Q: The target is an Rrf2 family transcriptional regulator from Cytophagales: MISKTCGYAIRAIVLLNEHPGEKLGVVQIAEQLGIPQHFLSKVLKDLAKHQLISSVKGPHGGYFSNQTTPNASLIDIIHVIDGLGVLNKCFLGKDRCSQTNPCPLHNEFEKSRQYLFEVFRNRTISQLNLSDAHNLI

The starting nanobody, numbered sequentially rather than by an antibody scheme, is: EVQLVESGGGLVQPGGSLTLSCAASGFTFRSHLMAWYRQAPGKKRELVAGISNDGDAVGMDSVKGRFTISRDNAKNSVYLQMNSLRAEDTAVYYCAAWPLMRYSNETYWGQGTLVTVSS

Predicted starting complex, target first:
């Protein structure tokens, strides 16, 4: 299960990809998505640091999509924000599902985790819109 | 030309161990996620384990505690240490790679190495 922070990151990058050539500030993105500004600022910096989006500093600066953005996969964003270990987490809130410490649905969830991994590595930002990104979380 | 060449497969008895290796060439190794997949006869290919360029890893619970993925960016290689092997681990094991943060989602596949667990 991906984090709330990762969900915010996905929604932000999808928004930027829907406005190619446009620079958006943290305030604009936060208002359009209904996300706390301070939290979003950190997310946007992390995405830009890893070149999933671009940024320009200054009074006319902002965040914007780049050539990588539409083709980035969901697993790229998960890796940057949460790390890949989040994909091993138990759907019922345990740190990690395992044979030695299984959640009640451990075996039923194994195929679902493989399916989610394939979805996340194959689904690109260009294949999403804001409605899809909202429903994904 | 991109190449992923698996090695280390073979016949092993239940409870045994094998180390699979995958040598990569023709692309910038440290720019890629690496993974091991397997395909048993009559089944779909399934993820076994994946590892990012910084060593962050994910693995399926069916093999957890028995299989460990690792990579060596200096040698352009990814490994799968398989311990406590069982008959259900019998499969062709494939090395896979896909680029981080590129405009292309192309997946590279090796030709596979057969692992047979049989008494």
């Amino acid at each position: 299960m991906i984090s709330k922070t990762c969900g915010y990151a996905i929604r932000a990058i999808v928004l930027l990809n829907e406005h190619p050539g446009e620079k958006l500030g943290v305030v604009q993105i936060a208002e359009q998505l209904g996300i706390p500004q301070h939290f979003l600022s950190k997310v946007l910096k992390d995405l830009a640091k890893h070149q999933l989006i671009s940024s320009v500093k200054g009074p006319h600066g902002g965040y914007f999509s780049n050539q990588t953005t539409p083709n980035a996969s969901l697993i790229d964003i998960i890796h940057v924000i949460d790390g890949l270990g989040v994909l091993n987490k138990c759907f019922l809130g345990k740190d990690r599902c395992s044979q030695t410490n299984p959640c009640p649905l451990h075996n039923e969830f194994e195929k679902s985790r493989q399916y989610l991994f394939e979805v996340f590595r194959n689904r690109t930002i260009s294949q999403l819109n804001l409605s899809d990104a909202h429903n994904l979380i | 030309e991109v190449q992923l060449v698996e090695s280390g497969g073979g016949l092993v008895q239940p409870g045994g161990s094998l180390t699979l290796s995958c040598a990569a060439s023709g692309f910038t190794f440290r720019s890629h996620l690496m993974a091991w997949y397997r395909q048993a006869p009559g089944k779909k290919r399934e993820l076994v384990a994946g590892i990012s360029n910084d060593g962050d890893a994910v693995g399926m619970d069916s093999v957890k505690g028995r299989f460990t993925i690792s990579r060596d960016n200096a040698k352009n290689s990814v490994y799968l240490q398989m311990n406590s092997l069982r008959a259900e681990d019998t499969a062709v094991y494939y090395c896979a790679a896909w680029p981080l943060m590129r405009y292309s989602n192309e997946t590279y596949w090796g030709q596979g190495t057969l692992v047979t667990v049989s008494s």

Where do they meet?

A: All structures and binding effects described here are computed, not measured. The site is largely helical. The binder's CDR2 lies against target H79 and L84, while its Y37, L47, V58 and W98 gather around target F117, E118 and R121. In CDR3, M101 reaches target L52 and T68. Each variant is built on and compared with the reference, the best design so far.

Q: What does D56P+N105L do?

A: Predicted binding is reduced. D56 in CDR2 rests against target G83 and L84, hydrogen-bonding to the latter's backbone, while N105 in CDR3 only grazes the target. Proline may remove that bond or distort the loop, but the variant cannot be placed reliably.

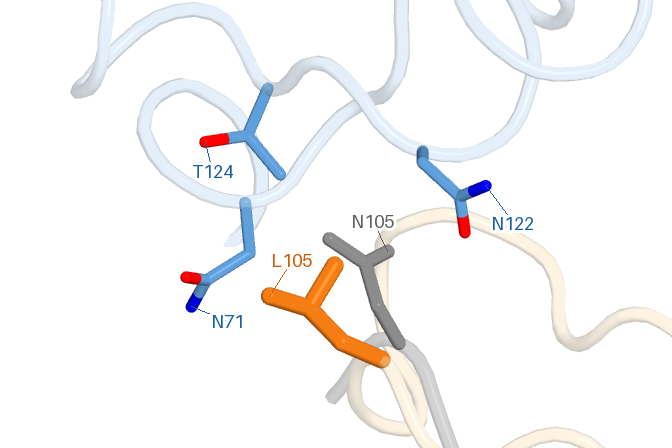
N105L overlaid on the reference pose near target N71, N122 and T124, with the old side chain gray, the new one orange and target residues blue. In every panel, a dashed line is a polar contact in that particular model; only those that persist from model to model count as bonds in the text.

Q: And M101I+R102Y, in CDR3?

A: The modelled interaction gets weaker. M101 nestles among target H50, Q51, L52 and T68, whereas R102 is peripheral. Branched isoleucine might fit less well than flexible methionine, though the new contacts are uncertain.

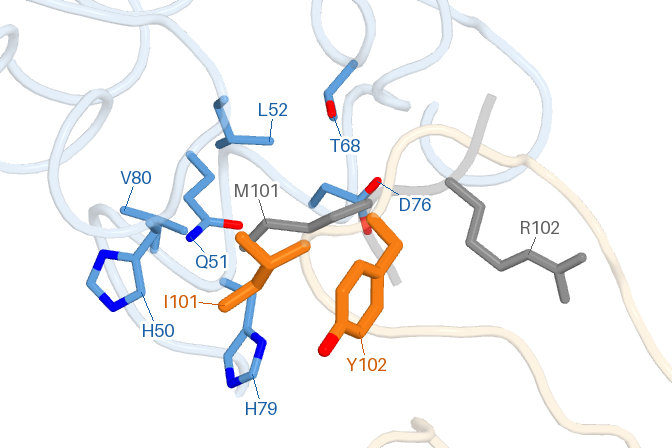
M101I+R102Y, with target H50, Q51, L52 and T68.

Q: How does S52K+A57S fare?

A: It is a poorer predicted binder. In CDR2, S52 hydrogen-bonds to target H79, and A57 skims target L84, G85 and N88. No dependable pose emerges, but a long lysine could crowd the histidine.

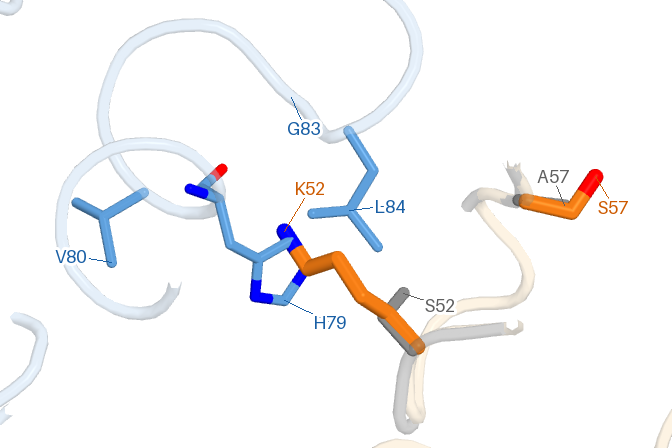
S52K+A57S overlaid on the reference pose, with target H79, G83 and L84.

Q: What about N53Q+V58W?

A: Predicted binding is weaker. N53 only brushes target H79, but V58 sits against target F117, where tryptophan may be too bulky. The variant's placement is too uncertain to confirm this.

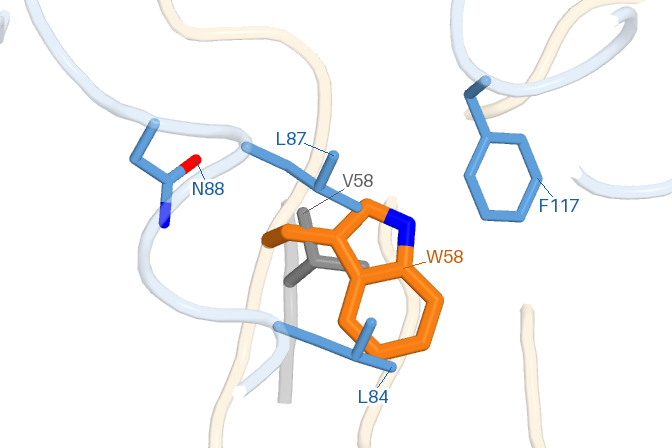
V58W, with target L84, L87, N88 and F117.

Q: What happens with D56L+M101Q?

A: Predicted binding is reduced, with no trustworthy pose. Leucine cannot make the aspartate's hydrogen bond to the target L84 backbone, and glutamine brings a polar amide to methionine's place beside target L52. Either could be responsible.

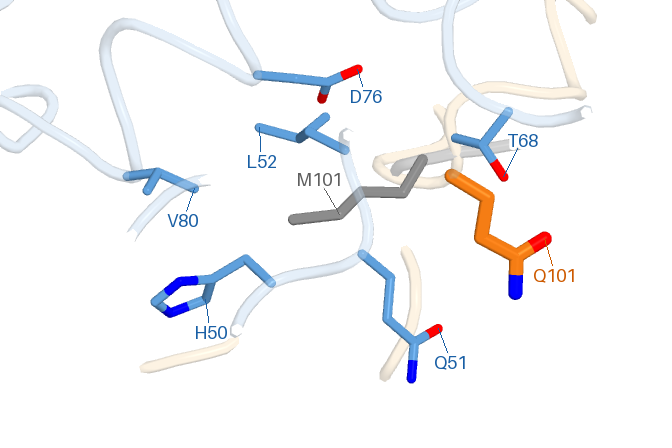
M101Q overlaid on the reference pose, with target H50, Q51, L52 and T68.

Q: And D54L+R102H?

A: This is a poorer predicted binder. D54 hydrogen-bonds to target H79, which a leucine side chain cannot do. That may matter more than R102's faint contact with target N71 and A72, but the new arrangement is unresolved.

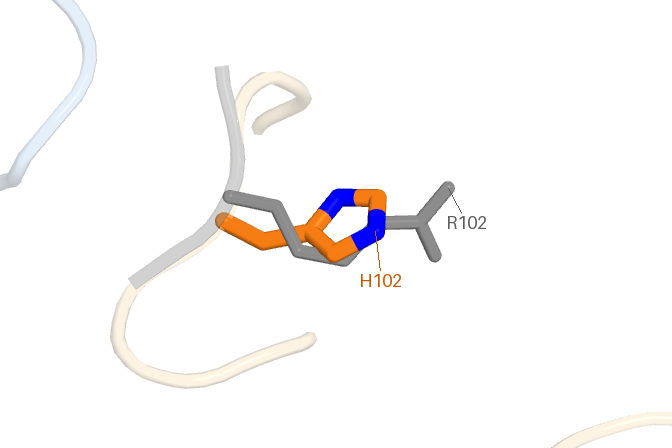
R102H, with no target residue close enough to draw.

Q: What comes of A57V+S104G?

A: Predicted binding is improved, and this becomes the reference. Position 57 goes from glancing contact to a backbone hydrogen bond with target N88, although binder Y37 loses its bond to target R121. Position 104 has no steady contact before or after. Valine may brace CDR2, or glycine may let CDR3 relax.

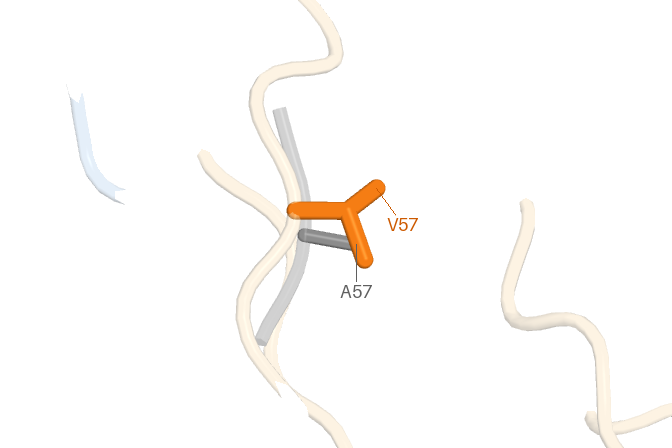
A57V, with no target residue near enough to show.

Q: How about D56L+G59R?

A: The modelled interaction gets much weaker. In the reference, D56 touches target H79, G83 and L84 and bonds to the L84 backbone, while the binder's G59 backbone bonds to target N88. Leucine gives up a polar anchor and arginine may disturb the other, though there is no reliable pose to inspect.

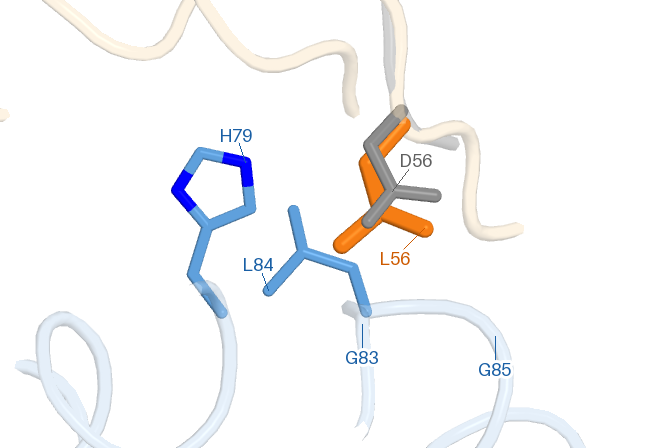
D56L overlaid on the reference pose, with target H79, G83, L84 and G85.

Q: What does S52A+Y103L give?

A: A better predicted binder, so both substitutions carry forward. A52 still lies against target H79 without serine's hydrogen bond, suggesting that small size is enough there. Position 103 trades packing against target N71 for a light touch on T68. Binder Y37 regains its bond to target R121 and binder M101 picks up target Q51 and T68, while binder V57 loses its bond. The benefit may come from this wider resettling.

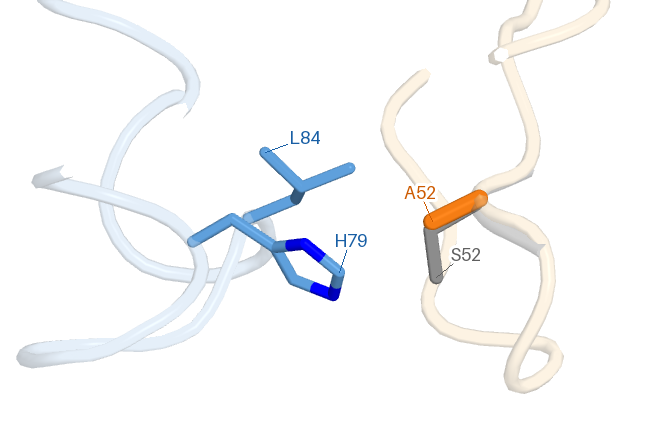
S52A, with target H79 and L84.

Q: And G59Y+M101F?

A: Predicted binding is weaker. Y59 gains a backbone hydrogen bond to target N88, but neighbouring V58 comes away from target L87 and F117. F101 keeps target L52 and the backbone bond to D76, and now leans on D76, but loses Q51 and T68. The lost packing plausibly outweighs the gains.

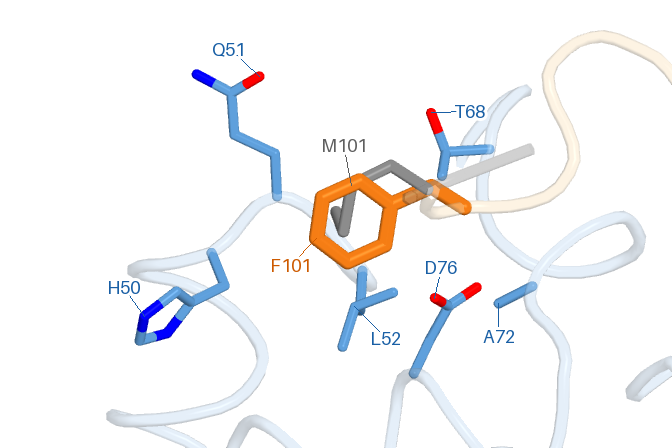
M101F, with target Q51, L52, T68 and D76.

Q: What is the effect of R102T+T107Q?

A: It reduces predicted binding. In this reference R102 stretches along target N71, A72 and S73, whereas the shorter threonine hardly reaches the surface. Q107 preserves T107's hydrogen bond to target R121, so position 102 seems the likelier cause.

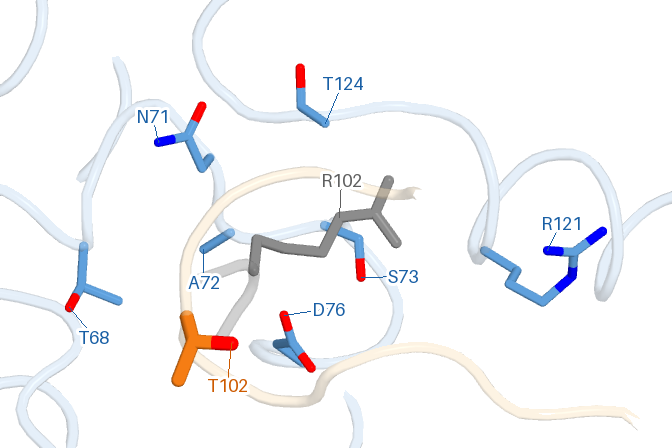
R102T, with target T68, N71, A72 and S73.

Q: And L100G+R102Y?

A: The modelled interaction weakens. L100's slight contact with target D76 and R102's packing both disappear, and binder M101 between them loses target Q51 and T68. This stretch of CDR3 may be less firmly seated.

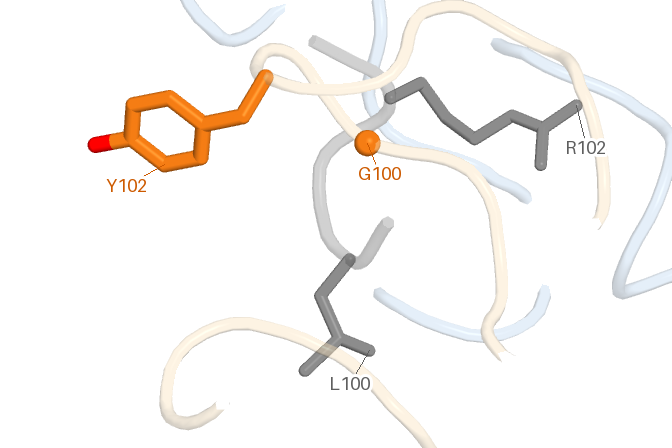
L100G+R102Y, with the old binder overlaid on the new pose and no target residue close enough to draw.

Q: How does G59Y+L103R compare?

A: Predicted binding is about unchanged, so the reference stays. Y59 again bonds through its backbone to target N88, and position 103 remains marginal. Binder V58 loses target L87 and F117, and binder M101 loses target Q51. Gains and losses may cancel, which also suggests that V58's lost packing alone does not explain G59Y+M101F.

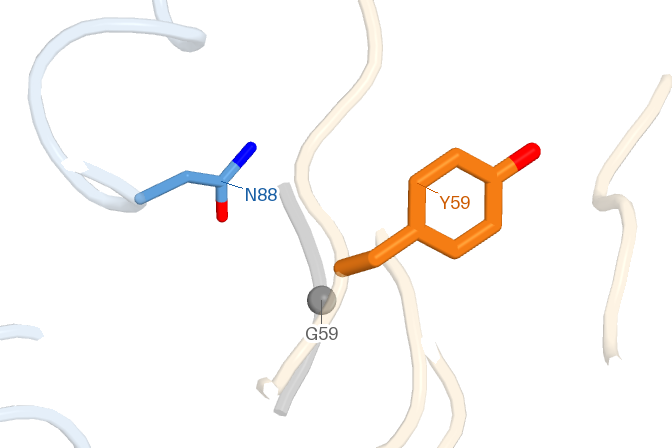
G59Y, with target N88.

Q: What about R102K+L103K?

A: Predicted binding stays much the same, and neither substitution is kept. K102 only grazes target N71, but K103 now lies against it, perhaps compensating. Binder R86 gains a hydrogen bond to target Q99, while binder M101 loses target Q51.

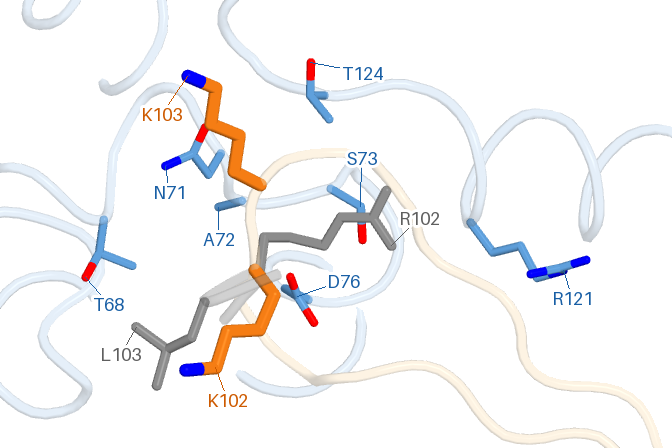
R102K+L103K, with target T68, N71, A72 and S73.

Q: And L33F+L103S?

A: The modelled interaction gets stronger, making this the reference. In CDR1, L33 scarcely reaches target L84, whereas F33 presses against both L84 and F117. Position 103 stays at the fringe, and some packing against target Q51, N71 and G83 is lost. An aromatic ring filling out the hydrophobic patch is the likely explanation, though no variant isolates it.

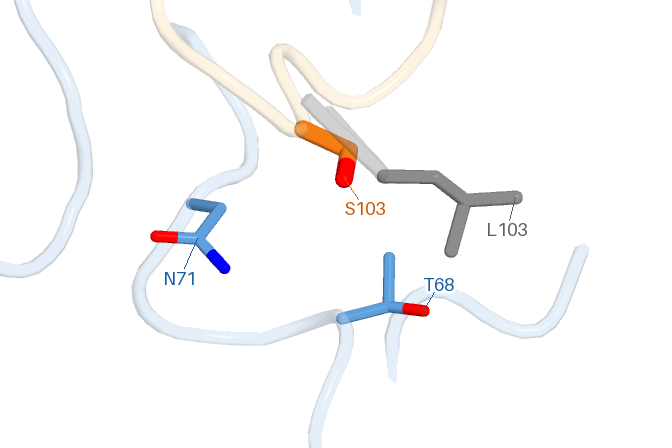
L103S, with target T68 and N71.

Q: What does M101F+T107Q do?

A: Predicted binding is reduced. F101 keeps methionine's contacts with target L52, T68 and D76. However, target R121 loses its hydrogen bonds to both binder position 107 and Y37, which may cost more than binder D61 gains against target H106.

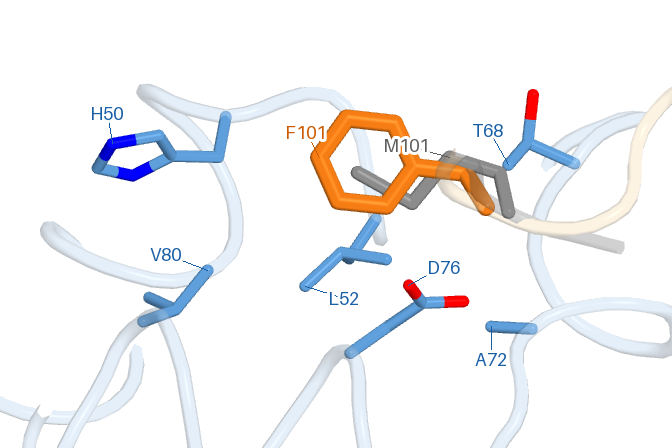
M101F, with target H50, L52, T68 and D76.

Q: And N53D+M101F?

A: It is a poorer predicted binder. D53 loses asparagine's faint contact with target H79. F101 exchanges target T68 for H50 and V80, and binder R102 and S103 gain hydrogen bonds to target D76. These contacts do not explain the decline.

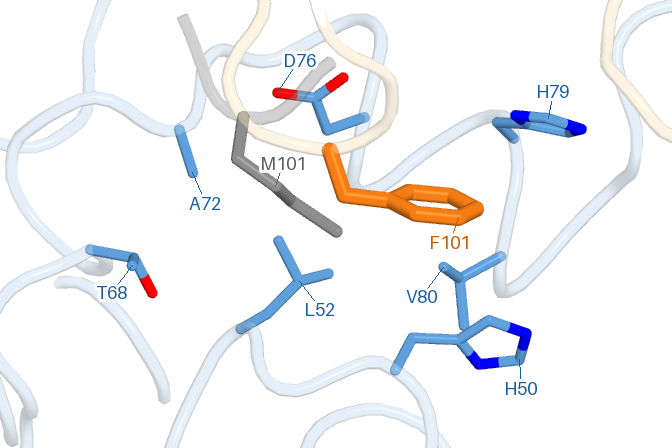
M101F, with target H50, L52, D76 and V80.

Q: Which design is best overall?

A: The one carrying L33F+S52A+A57V+Y103S+S104G: EVQLVESGGGLVQPGGSLTLSCAASGFTFRSHFMAWYRQAPGKKRELVAGIANDGDVVGMDSVKGRFTISRDNAKNSVYLQMNSLRAEDTAVYYCAAWPLMRSGNETYWGQGTLVTVSS

Its predicted binding is far stronger than the starting design's, with moderate confidence in the modelled interface.

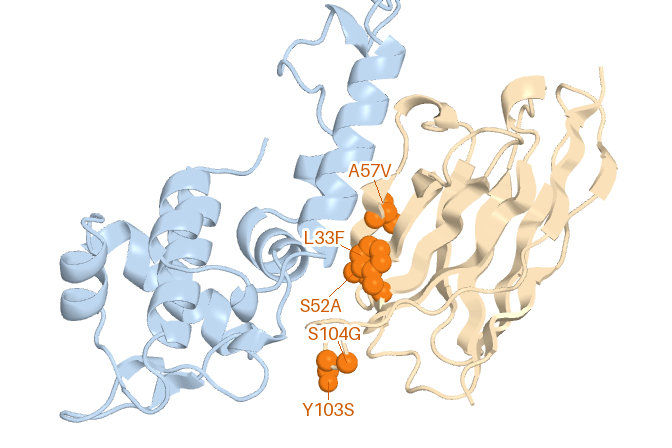
The whole final complex, with the target pale blue, the binder pale orange and side chains that differ from the start as orange spheres.

Q: What does this target want from a binder?

A: The predictions favor hydrophobic cover for the target's L84, L87 and F117 patch, supplied by binder F33, L47, V58 and W98. Polar anchors surround it: binder D54 bonds to target H79, D56 to the target L84 backbone, Y37 to target E118 and R121, and T107 to target R121. Binder Y37, L47 and W98 are never varied, so their roles rest on contacts alone.

On the binder, the predictions also favor a small residue at 52, valine at 57, flexible methionine at 101 against target L52, T68 and D76, and a long basic side chain at 102. Position 103 appears tolerant. They disfavor nonpolar replacements for D54 or D56, bulk at 52 or 58, glutamine at 107, and isoleucine, glutamine or phenylalanine at 101. Because the substitutions come in pairs, each single-position preference remains an inference.